The target is a cold-shock protein.

Target sequence: MATGKVKWFNPDKGYGFITGDDGKDYFVHHSEIQVQGFRSLSEGQTVEFDPERGDKGPKAVRVRITA

Starting minibinder sequence: DNNLSRAELEDLFVILMFRIMRRYTRLAAASRSARIRRKLKRSMTRAADRLWDAMEAGDARRMRRVVEEFEAEAERIAGQ

Modelled complex:
């Protein structure tokens, strides 16, 4: 489990980036956002997530909004 | 070769988005100007939109051009 802040998110296309507290940027797809209802993030939201290393770069999975 | 499957195009999209984000983040962090940082952010978000559109069109060559054009534009903005 890691924490970070939403750097930006495109709600129409369903993807964006989270800057982790470790300074890395993590790609997030809307399917990984754990909320009831519309899966979206807003710039500056504080999130918890599980970091994954992928062949294409760091990914944020199981993303939860905490503030 | 421009014969990528949908899954391969989605992989390329993520790879190229990280390339965009790395360049944007480096240049924005180096800038002391709020005006320059705002221009860089607008250039980055426009590039992300163009990259998505190229992916939806199945056009890997266009995807690569979008990133190259962004990098050149971002360096020009950062040099202002």
């Amino acid at each position: 489990m890691a924490t970070g802040k939403v750097k930006w998110f495109n709600p129409d296309k369903g993807y964006g980036f989270i800057t982790g507290d470790d300074g890395k940027d993590y790609f997030v797809h809307h399917s990984e956002i754990q909320v009831q209802g519309f899966r979206s993030l807003s710039e500056g939201q504080t999130v918890e997530f599980d970091p994954e290393r992928g062949d294409k770069g760091p990914k944020a999975v199981r993303v939860r909004i905490t503030a | 070769d421009n014969n990528l499957s949908r899954a391969e195009l989605e992989d390329l999209f993520v790879i190229l988005m990280f390339r965009i984000m790395r360049r944007y983040t480096r240049l924005a962090a180096a800038s002391r100007s709020a005006r320059i940082r705002r221009k860089l952010k607008r250039s980055m978000t426009r590039a992300a939109d163009r990259l998505w559109d190229a992916m939806e069109a199945g056009d890997a060559r266009r995807m690569r051009r979008v990133v190259e054009e962004f990098e050149a534009e971002a360096e020009r903005i950062a040099g202002q």

All structures and effects on binding described here were computed rather than measured, and may be mistaken.

The first trial made the mutation W52→F in the binder's second helix, and it was predicted to be neutral. Phenylalanine lay against target K13 and Y15 as tryptophan had, suggesting that a smaller aromatic ring could serve here. The binder's backbone also gained hydrogen bonds to these residues, but the starting sequence remained the best design so far.

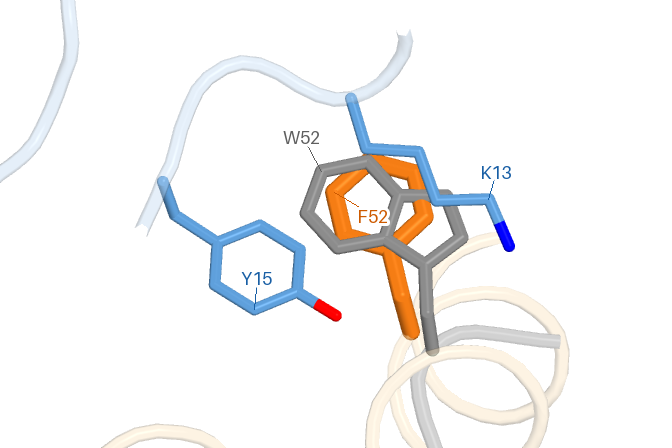
W52→F beside target K13 and Y15, with the old side chain in gray, the new one in orange and target residues in blue. In every panel, a dashed line is a polar contact in that particular model; the text counts only contacts that most of the models share.

In trial 2, F18→T in the first helix left predicted affinity about the same. The phenylalanine had spanned target F17, F27, K56, G57 and P58, whereas the small, polar threonine reached only F17. Binder V14 also exchanged target K56 for K59. The contacts did not explain why so much lost packing cost so little, and the mutation was not kept.

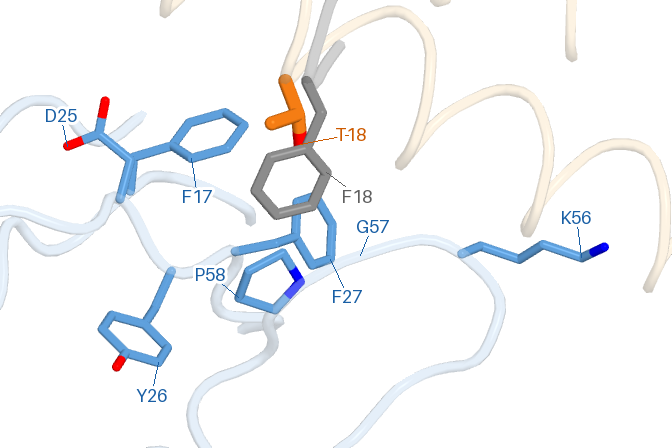
F18→T with target F17, F27, K56, G57 and P58.

Trial 3 combined D11→E and I15→K, and predicted affinity decreased. Both first-helix positions still touched target K56, but the longer glutamate did not reproduce the aspartate's salt bridge to it. The new lysine also put a positive charge beside K56, where isoleucine had offered a nonpolar surface. Either effect could have contributed, and the pair was discarded.

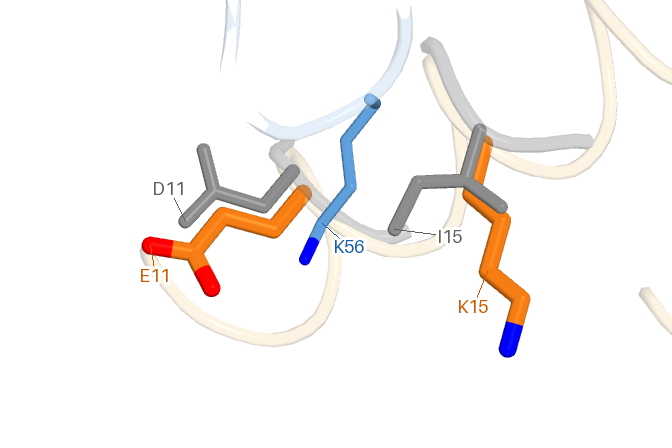
D11→E and I15→K around target K56.

F18→L and M44→F, tested together in trial 4, were computed to be unfavorable. Leucine retained target F17 and G57 and reached D25, but gave up F27, K56 and P58. On the second helix, phenylalanine met target W8 as methionine had. Binder M21 lost W8, and the salt bridge from binder K41 to target E43 disappeared, while binder D11 gained one to target K59. The trial could not separate the two mutations, and neither was retained.

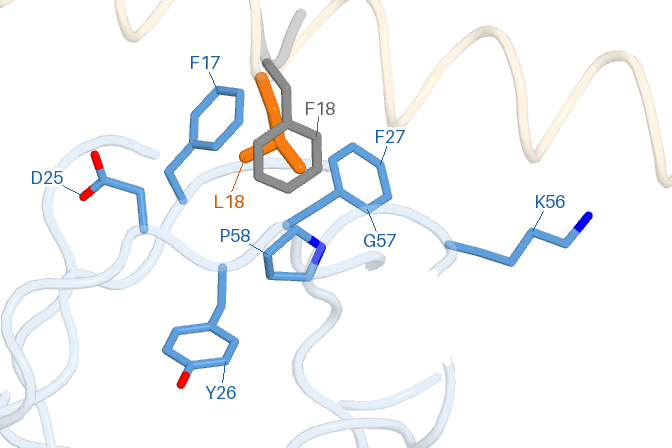
F18→L with target F17, D25, F27, K56, G57 and P58.

Trial 5 introduced F13→Y, which was predicted to be severely damaging. The original first-helix ring had rested on target Y15 and F27, and the mutant could not be placed on the target with confidence. The added hydroxyl may have been hard to accommodate against these rings, although no reliable structure was available to show this.

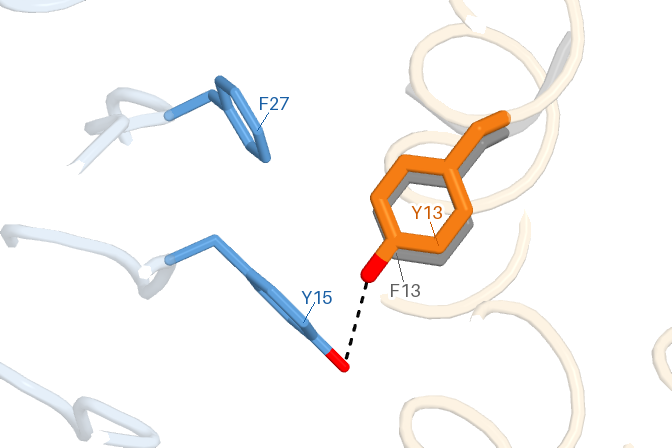
F13→Y next to target Y15 and F27.

With M17→F in trial 6, predicted affinity fell sharply. Methionine had reached from the first helix to target W8, Y15 and F17, and its replacement yielded no dependable complex. A flexible chain probably fitted among these aromatic residues more easily than a rigid ring.

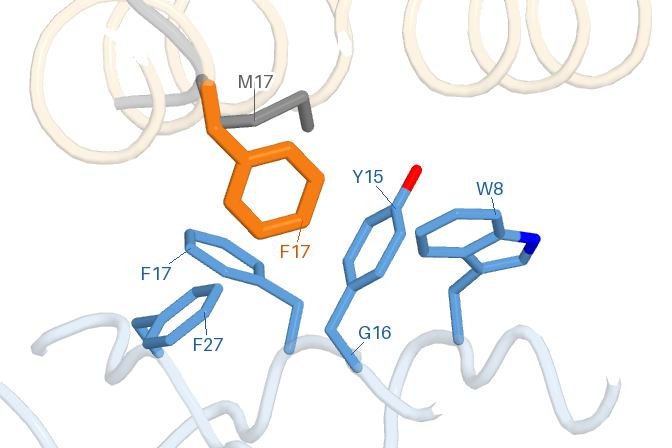
M17→F among target W8, Y15, F17 and F27.

Trial 7 paired F18→M with M21→S and was computed to be strongly unfavorable. The binding geometry became uncertain. Binder M21, in the first helix, had covered target K7, W8 and F17, a patch that a short, polar serine would probably leave exposed. Since position 18 had tolerated threonine, the serine was the likelier cause, though it was not tested alone.

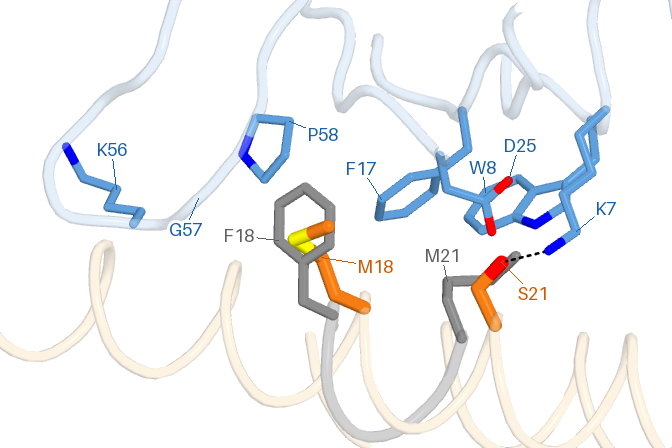
F18→M and M21→S with target K7, W8, F17, D25 and P58.

M44→Y, in trial 8, was predicted to be highly deleterious. Methionine had leaned on target W8, but the tyrosine variant gave no trustworthy arrangement of the two proteins. Together with trial 4, this hinted that an aromatic ring suited the position poorly. The starting sequence was still the best design so far.

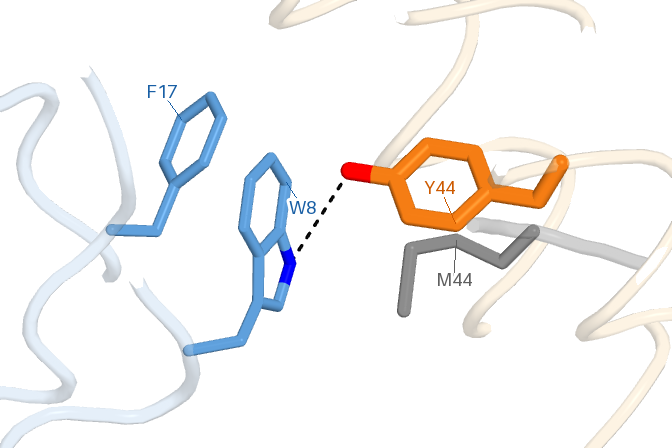
M44→Y near target W8 and F17.

In trial 9, M21→W produced a large increase in predicted affinity. Tryptophan preserved the methionine's packing on target K7, W8 and F17 and extended to D25, with which it formed a hydrogen bond. The indole appeared to suit a site where aromatic residues bordered an acidic one, since it offers both a broad face and an NH donor. Elsewhere, the backbone of binder A48 gained a hydrogen bond to target Y15, and binder F18 lost touch with K56. This variant became the best design so far.

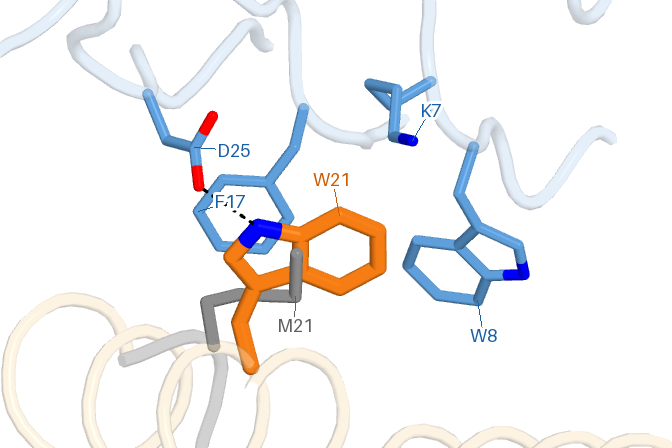
M21→W with target K7, W8, F17 and D25.

Trial 10 tested F18→L alone on the W21 design, and it was predicted to be tolerated, with no clear gain. Leucine held target F17, G57 and P58 but not Y26 or F27, and the salt bridge between binder K41 and target E43 was lost. As in trial 2, the ring seemed dispensable. This cast suspicion on M44→F in trial 4, although the backgrounds differed. F18 stayed in place.

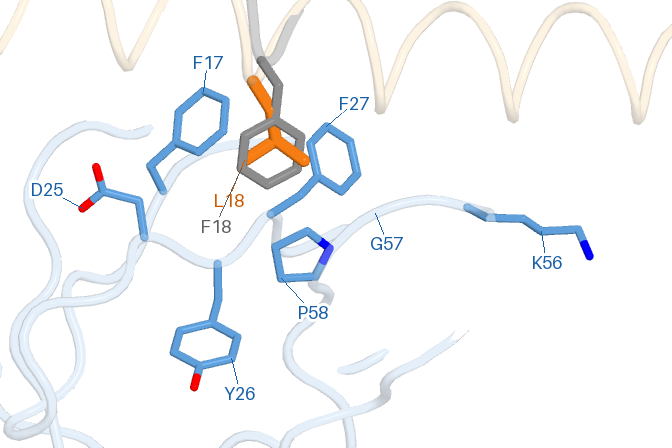
F18→L with target F17, Y26, F27, G57 and P58.

In trial 11, W21→V scored far below the best design so far. Valine still touched target K7, W8 and F17 but lost both the packing and the hydrogen bond with D25. Binder F13 also came away from target F27, and a new hydrogen bond from binder T25 to target K7 evidently did not compensate. Nonpolar character alone seemed insufficient to replace the tryptophan.

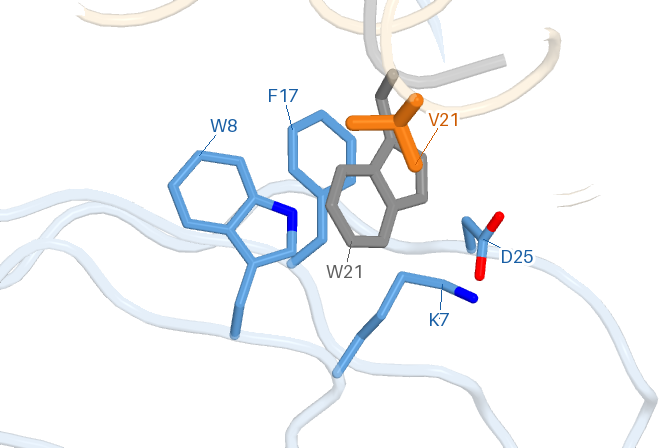
W21→V with target K7, W8, F17 and D25.

Trial 12 combined V14→I with T45→E, and predicted affinity increased. In the first helix, the slightly larger isoleucine kept valine's contacts with target F27 and K56 and may have filled that space better. In the second, threonine had only grazed target W8, whereas glutamate lay against it and formed a hydrogen bond, plausibly with the indole NH. Binder A48 lost its packing on W8 and its backbone hydrogen bond to Y15. Neither mutation could be credited alone, and both joined W21 in the best design so far.

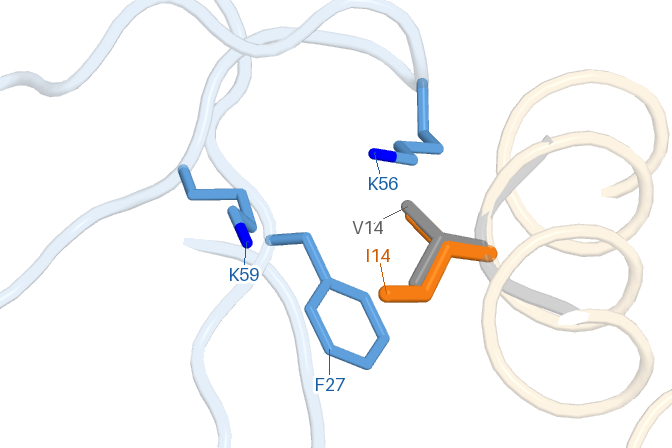
V14→I with target F27, K56 and K59.

W21→M, in trial 13, restored the original residue and was predicted to be very damaging. Methionine reached target K7 and F17 but neither W8 nor D25. Binder F13 lost target F27, and binder E45 lost its hydrogen bond to W8. The tryptophan therefore seemed to support neighboring contacts as well as its own, and it was retained.

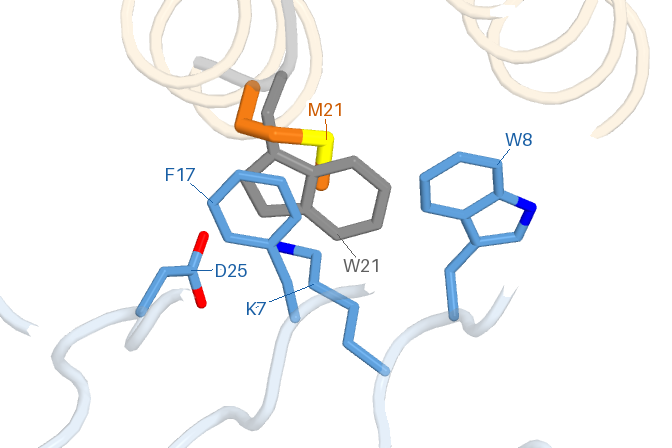
W21→M with target K7, W8, F17 and D25.

For F13→W with E45→F in trial 14, the outcome was a steep decrease in predicted affinity. Tryptophan still contacted target Y15 and F27, but binder I14 lost F27, perhaps displaced by the larger ring. Phenylalanine at 45 lay on target W8 without the glutamate's hydrogen bond, and the one between binder D49 and target N10 also vanished. Either mutation could have been responsible, and both were dropped.

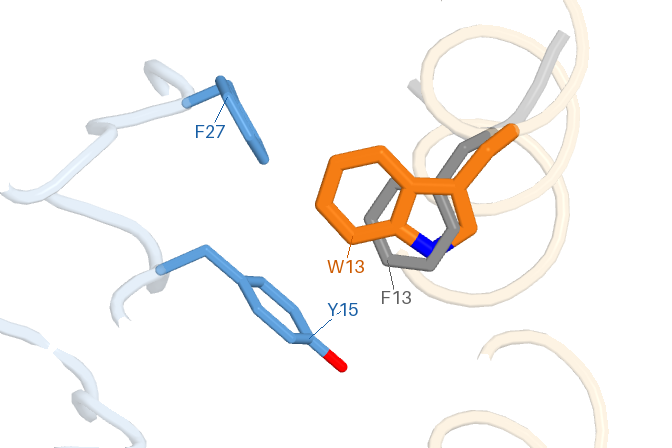
F13→W beside target Y15 and F27.

Trial 15 made F18→I and A48→V, a pair computed to be markedly unfavorable. Isoleucine retained only target F17 and G57. On the second helix, alanine had lightly brushed target W8 and Y15, whereas valine pressed on W8. Binder F13 lost target F27, and binder D49 lost its hydrogen bond to N10. Given the earlier tolerance at position 18, crowding by valine was a plausible but untested explanation. The pair was not kept.

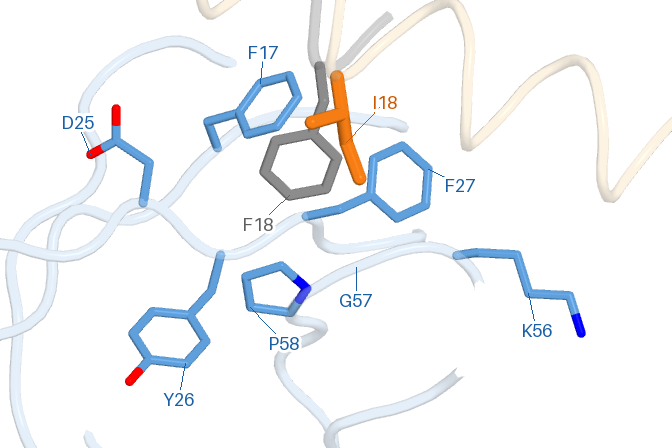
F18→I with target F17, Y26, F27, G57 and P58.

In trial 16, T25→V was predicted to be neutral. Both side chains, on the first helix, made only marginal contact with target D25. The threonine had hydrogen-bonded to D25 in the starting design but no longer did so here, which may explain why its hydroxyl was expendable. The mutation was not adopted.

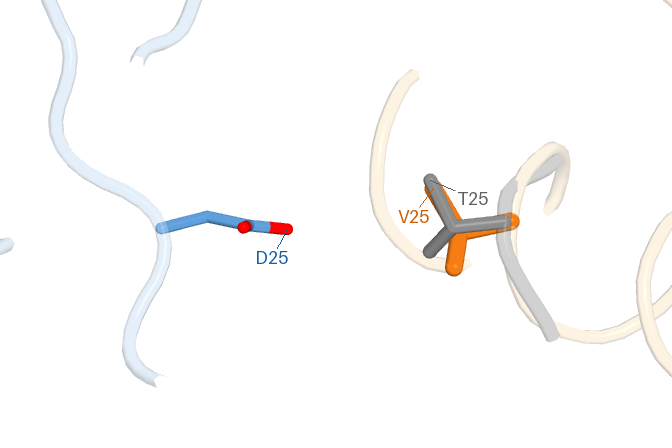
T25→V near target D25.

The best design overall was that of trial 12, carrying V14→I, M21→W and T45→E. Its interface was modelled with confidence, and its predicted affinity was far above that of the starting design.

Final sequence: DNNLSRAELEDLFIILMFRIWRRYTRLAAASRSARIRRKLKRSMERAADRLWDAMEAGDARRMRRVVEEFEAEAERIAGQ

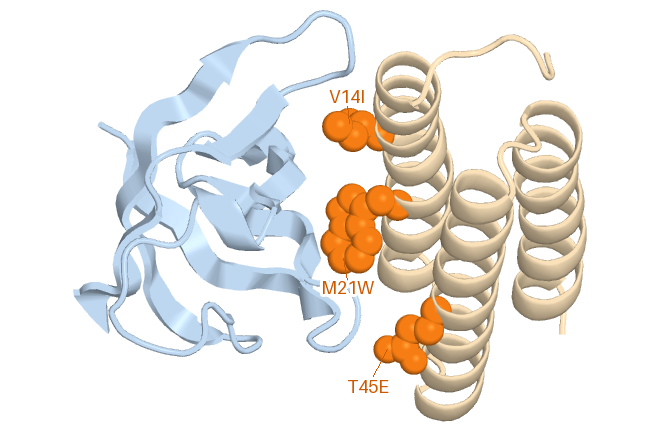
The final complex, with the target in pale blue, the binder in pale orange and side chains that differ from the start as orange spheres.

Overall, the predictions favored a binder that covered the target's aromatic strand residues W8, Y15, F17 and F27 and formed polar contacts around them. The clearest preference was for tryptophan at binder position 21, which combined broad packing with a hydrogen bond to target D25; methionine and valine fared far worse. Phenylalanine was favored at 13 and flexible methionine at 17 and 44. Isoleucine at 14 and glutamate at 45 were favored as a pair. Around the edge, the best design kept binder D11 and I15 against target K56, and binder D49 against target N10 and K13.

Binder position 18 tolerated threonine or leucine, 25 valine and 52 phenylalanine, all without predicted gain. The predictions argued against tyrosine at 13 or 44, phenylalanine at 17 and smaller residues at 21. With less certainty, because they were tested only in pairs, they also disfavored glutamate at 11, lysine at 15, tryptophan at 13, phenylalanine at 44 or 45, and valine at 48.